Tuning an antibody Fv against ribosomal protein uS8

The binder covers a patch of small ribosomal subunit protein uS8, from the Parcubacteria group, made of the end of a helix, parts of nearby strands and two main loops. One loop begins with a lysine, and the other runs from a lysine and a tyrosine into a pair of acidic residues.

Target sequence: MYGDMLARIRNGLMRKLTRVKVPYSAADLAILEALVKYGYITQVVRKGRGVKRIIDIELKYGEDGAPAVTMIKLISKPSRRVYAGYRDIKRSRQGYGRYILSTPQGIKSDSEVRREKIGGEMLFEIW

Starting Fv: VH: QITLKESGPTLVKPTQTLTLTCTFSGFSLSTAVVRVSWIRQPPGKALEWLASITSKDEKSYNPSLKSRLTVTKDTSKNQVVLTMTNMDPVDTATYYCARNYDRYFAYWGQGTLVTVSS VL: DIQMTQSPSSLSTSVGDRVTITCRASQDIHINLAWYQQKPGKAPKLLIYDASKLRSGVASRFSGSGSGTDFTFTISSLQPEDVATYFCQQGLSRPSTFGQGTKLEIK

In silico complex, binder last:
């Protein structure tokens, strides 16, 4: 459940941890790789063997020690999935934030889905 | 104000072990999420990352040099120490310590030239 | 390791000219690239991070762009104090790696 992974990241940033670990999940890894791409976290590394594999997440901080992620706001819930067409997605924080979507072509940001003219499930907003 | 300064020998002989100390001020390993790195620059060549250590004692090394490198910290002295074994003339370089900004190197010491020759 | 290739290796131009330096990564690094200025006998100075973000206190004539594998560093109007070697650095994958540098001189 990506909500638990995102909470681990937020808690780690609040505690000023350098790294946090989560159980391996291909779905979570795809989201995490997008967060690396967009500059919200520094790196992810798969570690461990077999069924005890983990994803080791290196958290990102600014020069002054402030976390790179200010806030994460969940949009879709297990009980209620939220979908959007590419025309319906507003800019997050006037362009300073991102909506993260699950699409048939993988995890994408609001700007990517708009450019590629594809819709998807809105997972969360991050800034 | 963040400052870092490298200290140690400027001349070593082949096969000897180099020990360099980075002394810094303006931040503390006890109170901040911090990464300090060692980077070298052979004369006229590209910079090469060597090793990093965090305030949580998480260490990383350049794989091509890992068997020769050890990085440690002394929180009370505001120091990070690099040890490099089996020095060779090709290891002649200016050695820098730096404080990371995320995945980049924002604060640098002045560097110390280490010459390896017999 | 991710290899960083800069072009040109040296450049001689006039005060006031636009300067462009390129950096190519051997694999996709997204926006995870920095640009540094290094004057002779001095430590590098971080100018640009995350491909295009100007570090606080750095003059606005410096800029960066690109993503993926191809990146560009620009000085919009060269000043005498900009004589230095410039190099890129990828921050996505360990070991972090650097370009060989571009030596910039004034004619």
């Amino acid at each position: 459940m990506y909500g638990d992974m995102l909470a681990r990241i937020r808690n780690g940033l609040m505690r000023k941890l350098t790294r946090v670990k989560v159980p391996y999940s291909a779905a979570d890894l795809a989201i995490l790789e997008a967060l690396v791409k967009y500059g919200y976290i520094t790196q992810v590394v798969r570690k461990g063997r077999g069924v005890k594999r983990i994803i080791d997440i290196e958290l990102k901080y600014g020069e002054d020690g402030a976390p790179a992620v200010t806030m994460i706001k969940l949009i879709s819930k297990p009980s209620r999935r939220v979908y959007a067409g590419y025309r319906d997605i507003k800019r997050s924080r006037q362009g300073y934030g991102r909506y993260i979507l699950s699409t048939p072509q993988g995890i994408k940001s609001d700007s990517e889905v708009r450019r590629e003219k594809i819709g998807g499930e809105m997972l969360f907003e991050i800034w | 104000q963040i400052t870092l300064k490298e200290s140690g020998p400027t001349l070593v002989k082949p096969t000897q072990t180099l020990t360099l100390t980075c002394t810094f001020s303006g931040f503390s390993l006890s109170t901040a999420v911090v990464r300090v790195s060692w980077i070298r620059q052979p004369p006229g060549k590209a910079l090469e990352w060597l090793a990093s250590i965090t305030s949580k004692d998480e260490k990383s090394y350049n794989p091509s040099l890992k068997s020769r490198l050890t990085v440690t910290k002394d929180t009370s002295k505001n120091q990070v120490v690099l040890t490099m074994t089996n020095m060779d003339p090709v290891d002649t370089a200016t050695y820098y310590c730096a404080r990371n900004y995320d995945r980049y190197f924002a604060y640098w010491g002045q560097g110390t030239l280490v010459t390896v020759s017999s | 390791d991710i290899q960083m290739t800069q072009s040109p290796s040296s450049l001689s131009t006039s005060v006031g000219d636009r300067v462009t330096i390129t950096c190519r990564a051997s694999q996709d690094i997204h926006i995870n690239l920095a640009w540094y200025q290094q004057k002779p006998g001095k430590a590098p100075k971080l100018l640009i991070y995350d491909a295009s973000k100007l570090r606080s206190g750095v003059a606005s004539r410096f800029s960066g762009s690109g993503s993926g594998t191809d990146f560009t560093f620009t000085i919009s109007s060269l000043q005498p104090e900009d004589v230095a070697t410039y190099f890129c650095q990828q921050g996505l994958s360990r070991p972090s790696t650097f370009g060989q540098g571009t030596k910039l001189e004034i004619k």

The structures and binding outcomes here are all computed predictions, with no measured affinities behind them. Numbering is sequential along each chain, not by an antibody scheme. Binder residues are marked VH or VL, and unmarked residues belong to the target. Each mutant is made from, and compared with, the incumbent, the best design so far.

True or false: VH V33->H, which replaces a CDR-H1 valine resting on T18 and Y61, makes a weaker binder? True, predicted binding weakens, and the starting design stays. No reliable pose emerges, so it is only a guess that a polar ring fits here less well than a small aliphatic group.

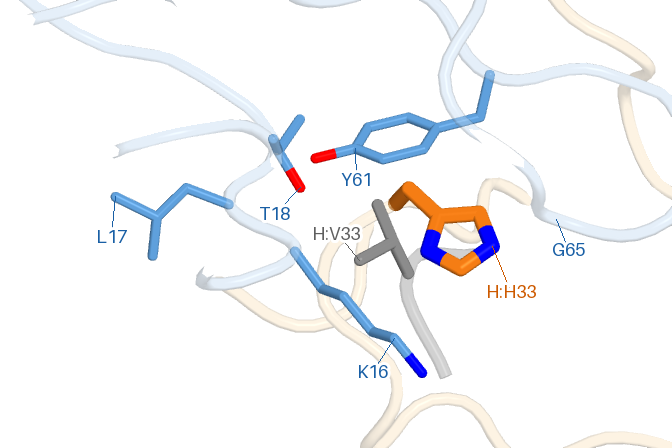
VH V33->H beside target T18 and Y61, with the old side chain gray, the new one orange and target residues blue. Here and below, any dashes link polar atoms that lie close in one sampled model; the text goes by what most predictions agree on, which may be fewer bonds.

What happens to recognition with VH E58->Q and VL L92->T, given that the CDR-H2 glutamate lies against R19 and the CDR-L3 leucine just grazes V36? Predicted recognition suffers badly, and neither change is kept. Losing a negative charge near R19 may hurt, but the modelled complex is uncertain and the two effects cannot be separated.

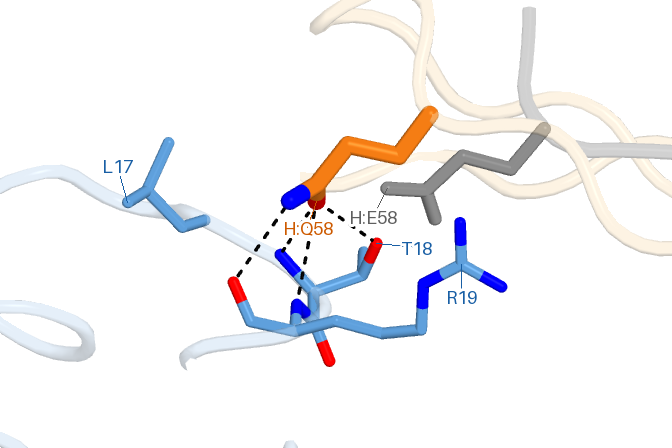
VH E58->Q with target L17, T18 and R19.

VH D102 in CDR-H3 and VL D50 in CDR-L2 both form salt bridges with K60, and the former also hydrogen-bonds to T42. So if I introduce VH D102->Q and VL D50->W, does binding go down? Yes, it drops steeply in the prediction, and the pair is discarded. There is no dependable structure to inspect, though stripping K60 of both acidic partners is a plausible cause, as is the bulk of tryptophan.

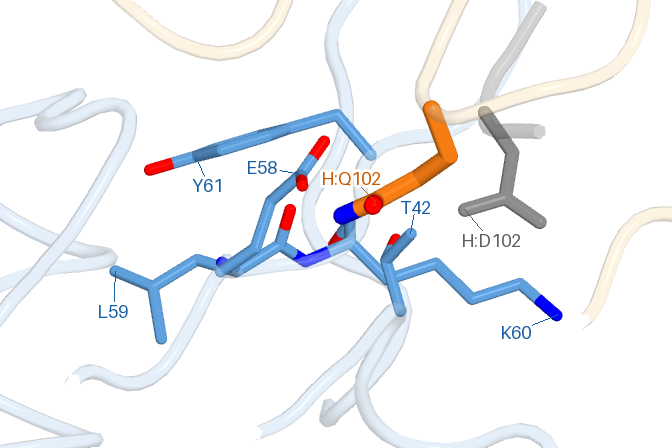
VH D102->Q near target T42 and K60, with the mutant laid onto the earlier design's pose.

VH R103 in CDR-H3 leans on T42 and hydrogen-bonds to the backbone of I41 and T42, but sits near the like-charged K60. Is it true that VH R103->L weakens binding? It is, by prediction, and the arginine stays. The mutant cannot be placed with confidence, but a leucine side chain makes no hydrogen bonds, which may outweigh any relief from repulsion.

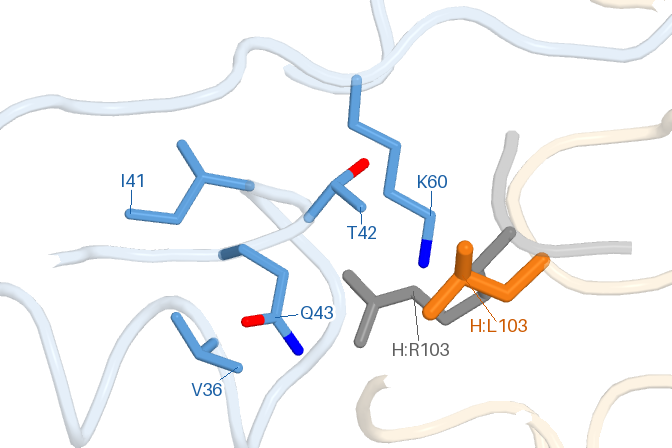
VH R103->L with target I41, T42 and K60.

How is recognition affected by VH R103->S with VL L92->T, replacing that same arginine on T42 and the leucine at the edge of V36? Computed recognition is far poorer, so the incumbent stands. The pose is again unresolved. Serine is probably too short to stand in for arginine, though the threonine may share the blame.

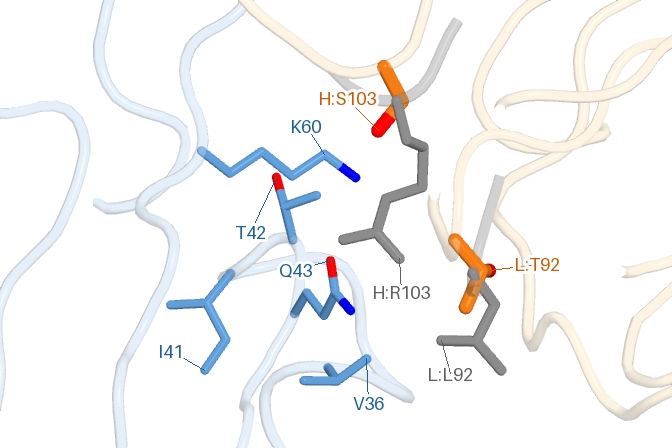
VH R103->S and VL L92->T with target V36, T42 and Q43.

VH R35 in CDR-H1 forms a salt bridge with target E58, close to the like charge of R19. If I combine VH R35->Y with VH R103->Y at the T42 contact, does binding fall? Yes, it is predicted to fall sharply, and both arginines remain. No trustworthy pose shows why, but neutral rings presumably replace their charge pairing and flexible reach poorly.

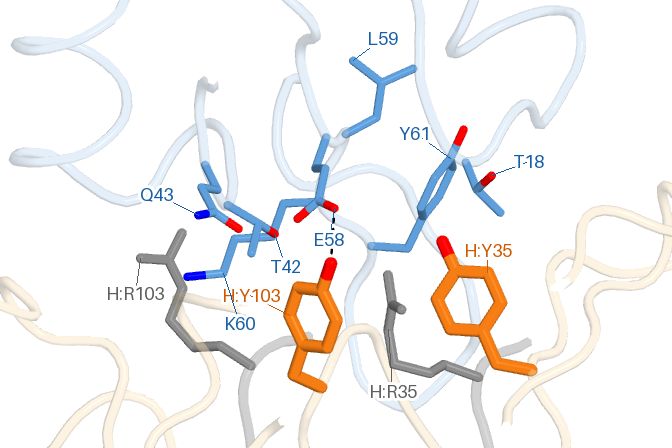
VH R35->Y and VH R103->Y with target T42, E58 and K60.

VL H30 in CDR-L1 rests against K37, while VL L92 skims V36. True or false: VL H30->Y with VL L92->R makes a weaker binder? False, predicted binding strengthens, and this mutant becomes the incumbent. The tyrosine covers both V36 and K37, whereas the arginine only brushes V36, T42 and Q43. Elsewhere, VH Y107 gains a hydrogen bond to E63, and VH R103 loses its bond to I41 but also its closeness to K60. Broader packing on the helix may help, although neither change is tested alone.

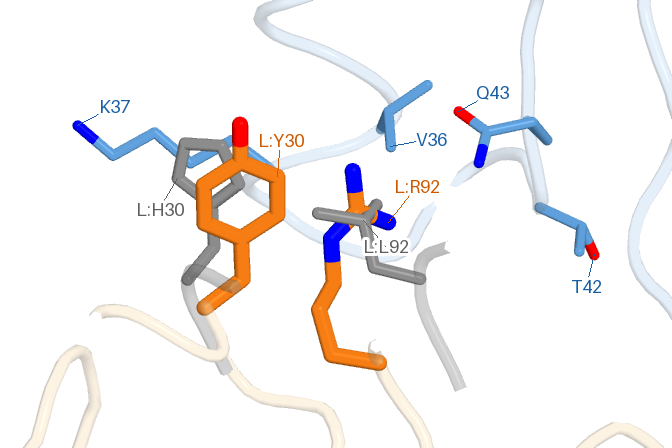
VL H30->Y and VL L92->R with target V36, K37, T42 and Q43.

Could you explain what VL I31->V does to recognition, when this CDR-L1 isoleucine only lightly meets K37, Y38 and G39? Modelled recognition looks essentially the same, and the isoleucine is retained. Valine makes no lasting contact, while VH E58 gains a hydrogen bond to T18 and VL R94 a salt bridge with target E58. The missing methyl group seems to matter little here.

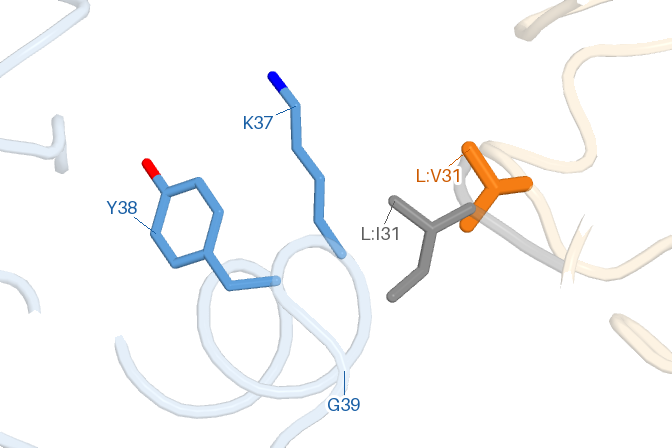
VL I31->V with target K37, Y38 and G39.

VH A32 in CDR-H1 has no consistent contact with the target. So if I introduce VH A32->P, does binding go down? No, predicted binding rises greatly, and the proline joins the incumbent. Its ring lies against K16, and VH A106 now meets E63. Proline probably adds nonpolar surface against the lysine and may also hold the loop in a favorable shape.

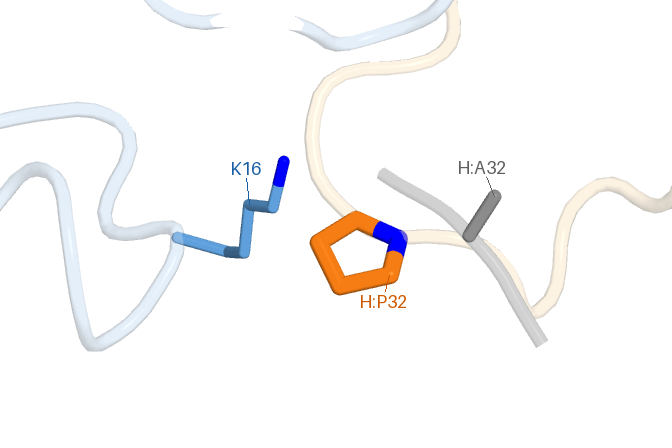
VH A32->P beside target K16, with the old binder laid onto the new pose.

True or false: VH V33->I, at a valine now resting on Y61, weakens binding? False; computed binding barely shifts, and valine stays. Isoleucine reaches K16, T18, Y61 and G65, so a slightly larger aliphatic group seems tolerated, but the wider contact brings no clear gain.

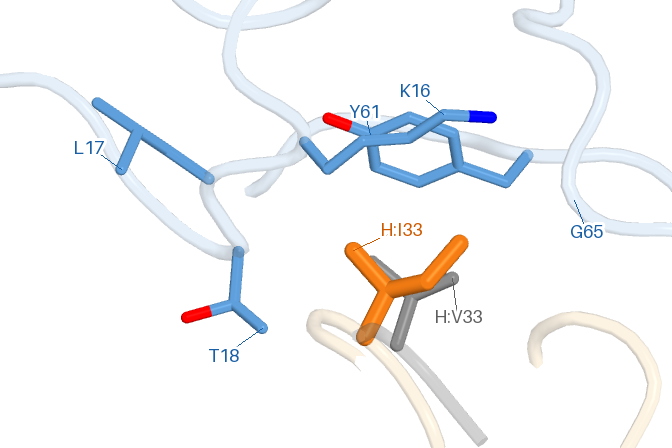
VH V33->I with target K16, T18, Y61 and G65.

VH D102 still hydrogen-bonds to T42 and pairs with K60, while VL S52 in CDR-L2 makes no stable contact. What do VH D102->N and VL S52->T do to recognition? It improves in the prediction, and both are carried forward. The asparagine trades the aspartate's contacts for a hydrogen bond to the Y61 backbone, and the threonine remains unengaged. D64 gains a salt bridge from VH R99 and a hydrogen bond from VH Y107, VH V33 reaches L17, and VH Y101 leaves E63. CDR-H3 may be settling better onto the acidic loop, though neither change is isolated. Unlike the earlier glutamine mutant, this one leaves VL D50 to partner K60.

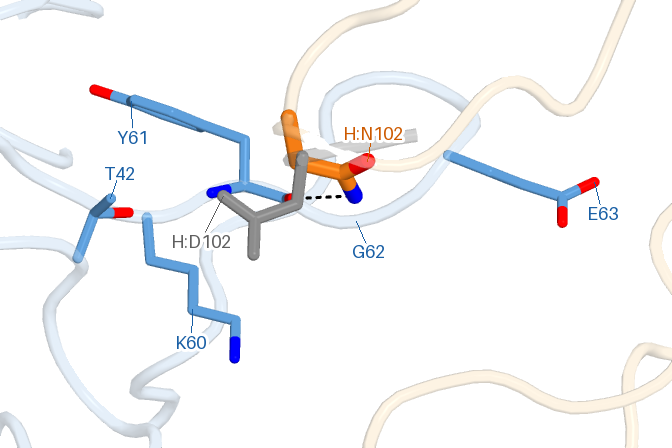
VH D102->N with target T42, K60 and Y61.

In CDR-L1, VL I31 now sits on G39 and VL N32 just reaches K60. If I make VL I31->L and VL N32->Q, does binding drop? Yes, it is predicted to, and neither is kept. Leucine only grazes K37, while glutamine hydrogen-bonds to the T42 backbone. VH Y101 and VH N102 gain packing, but VH V33 leaves L17 and VH R99 loses its bonds to E63 and D64. Those losses may outweigh the gains.

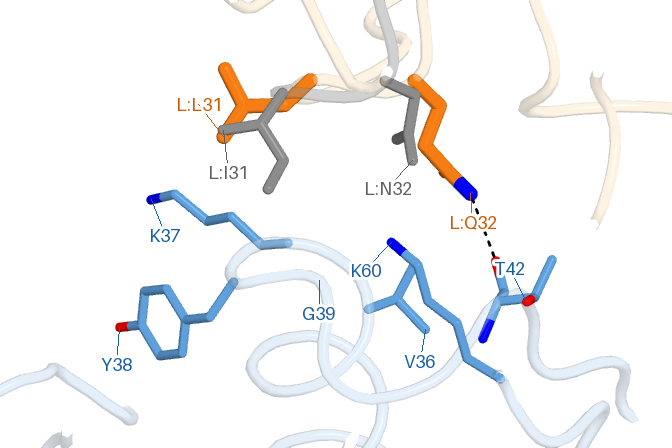
VL I31->L and VL N32->Q with target K37, G39, T42 and K60.

VH V33 nestles against L17, T18 and Y61, and VH Y101 in CDR-H3 covers D64 and G65. True or false: VH V33->E with VH Y101->R makes a weaker binder? True, modelled binding weakens, and the incumbent holds. Glutamate touches K16 and Y61, while arginine lies along E63 and G65 and bonds to the E63 backbone. VL R92 gains a hydrogen bond to Q43, but VH R99 and VH Y107 lose their bonds to D64. That loss, or a charge replacing the valine's nonpolar contacts, could be responsible.

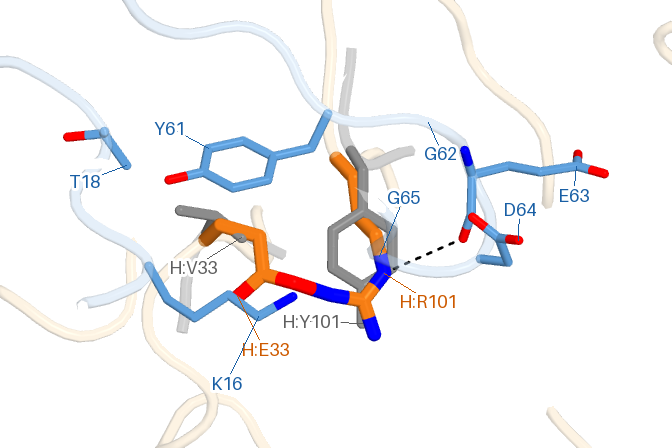
VH V33->E and VH Y101->R with target K16, Y61, E63, D64 and G65.

How does recognition respond to VH V33->Y alone, at that same contact with L17, T18 and Y61? Predicted recognition suffers, and valine is kept. Tyrosine meets Y61 and G65 but not L17 or T18. VH Y101 shifts from D64 and G65 to G62 and E63, and VH R99 loses its salt bridge with D64. The large ring probably disturbs the neighboring fit of CDR-H3.

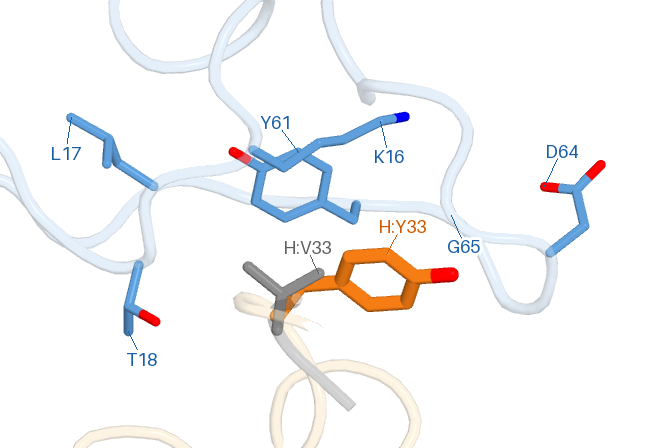
VH V33->Y with target L17, T18, Y61 and G65.

Which design comes out best overall? It carries VH A32->P, VH D102->N, VL H30->Y, VL S52->T and VL L92->R, and is predicted to bind far better than the start, with a confidently modelled interface.

Final Fv: VH: QITLKESGPTLVKPTQTLTLTCTFSGFSLSTPVVRVSWIRQPPGKALEWLASITSKDEKSYNPSLKSRLTVTKDTSKNQVVLTMTNMDPVDTATYYCARNYNRYFAYWGQGTLVTVSS VL: DIQMTQSPSSLSTSVGDRVTITCRASQDIYINLAWYQQKPGKAPKLLIYDATKLRSGVASRFSGSGSGTDFTFTISSLQPEDVATYFCQQGRSRPSTFGQGTKLEIK

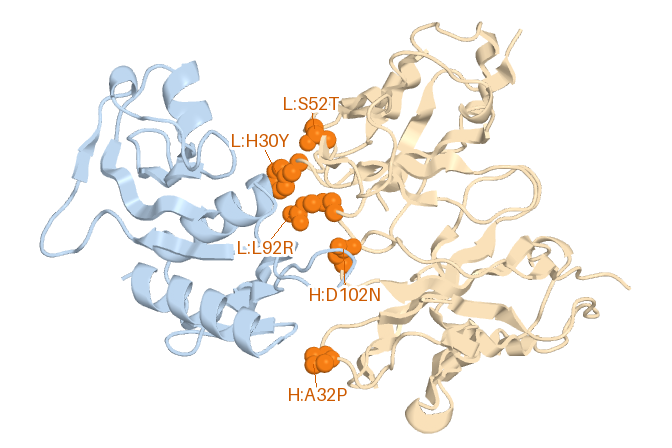
The whole final complex, with the target pale blue, the binder pale orange and side chains that differ from the start as orange spheres.

What, then, does this target want from a binder? The predictions favor proline at VH 32 against K16, the clearest single gain, followed by valine or isoleucine at VH 33 against T18 and Y61. On the acidic loop, they favor a design in which VH R99 and VH Y107 bond to D64, VH Y101 covers D64 and G65, VL R55 pairs with E63, and a neutral VH N102 bonds to the Y61 backbone. That design also sets an aromatic VL Y30 on the helix, an acidic VL D50 opposite K60, and VH R103 and VL R94 opposite target E58.

The predictions disfavor histidine or tyrosine at VH 33 and leucine at VH 103. With less certainty, since the changes come in pairs, they also argue against glutamate at VH 33, serine or tyrosine at VH 103, threonine at VL 92, removing both acidic partners of K60, and adding contacts at the expense of the salt bridge to D64.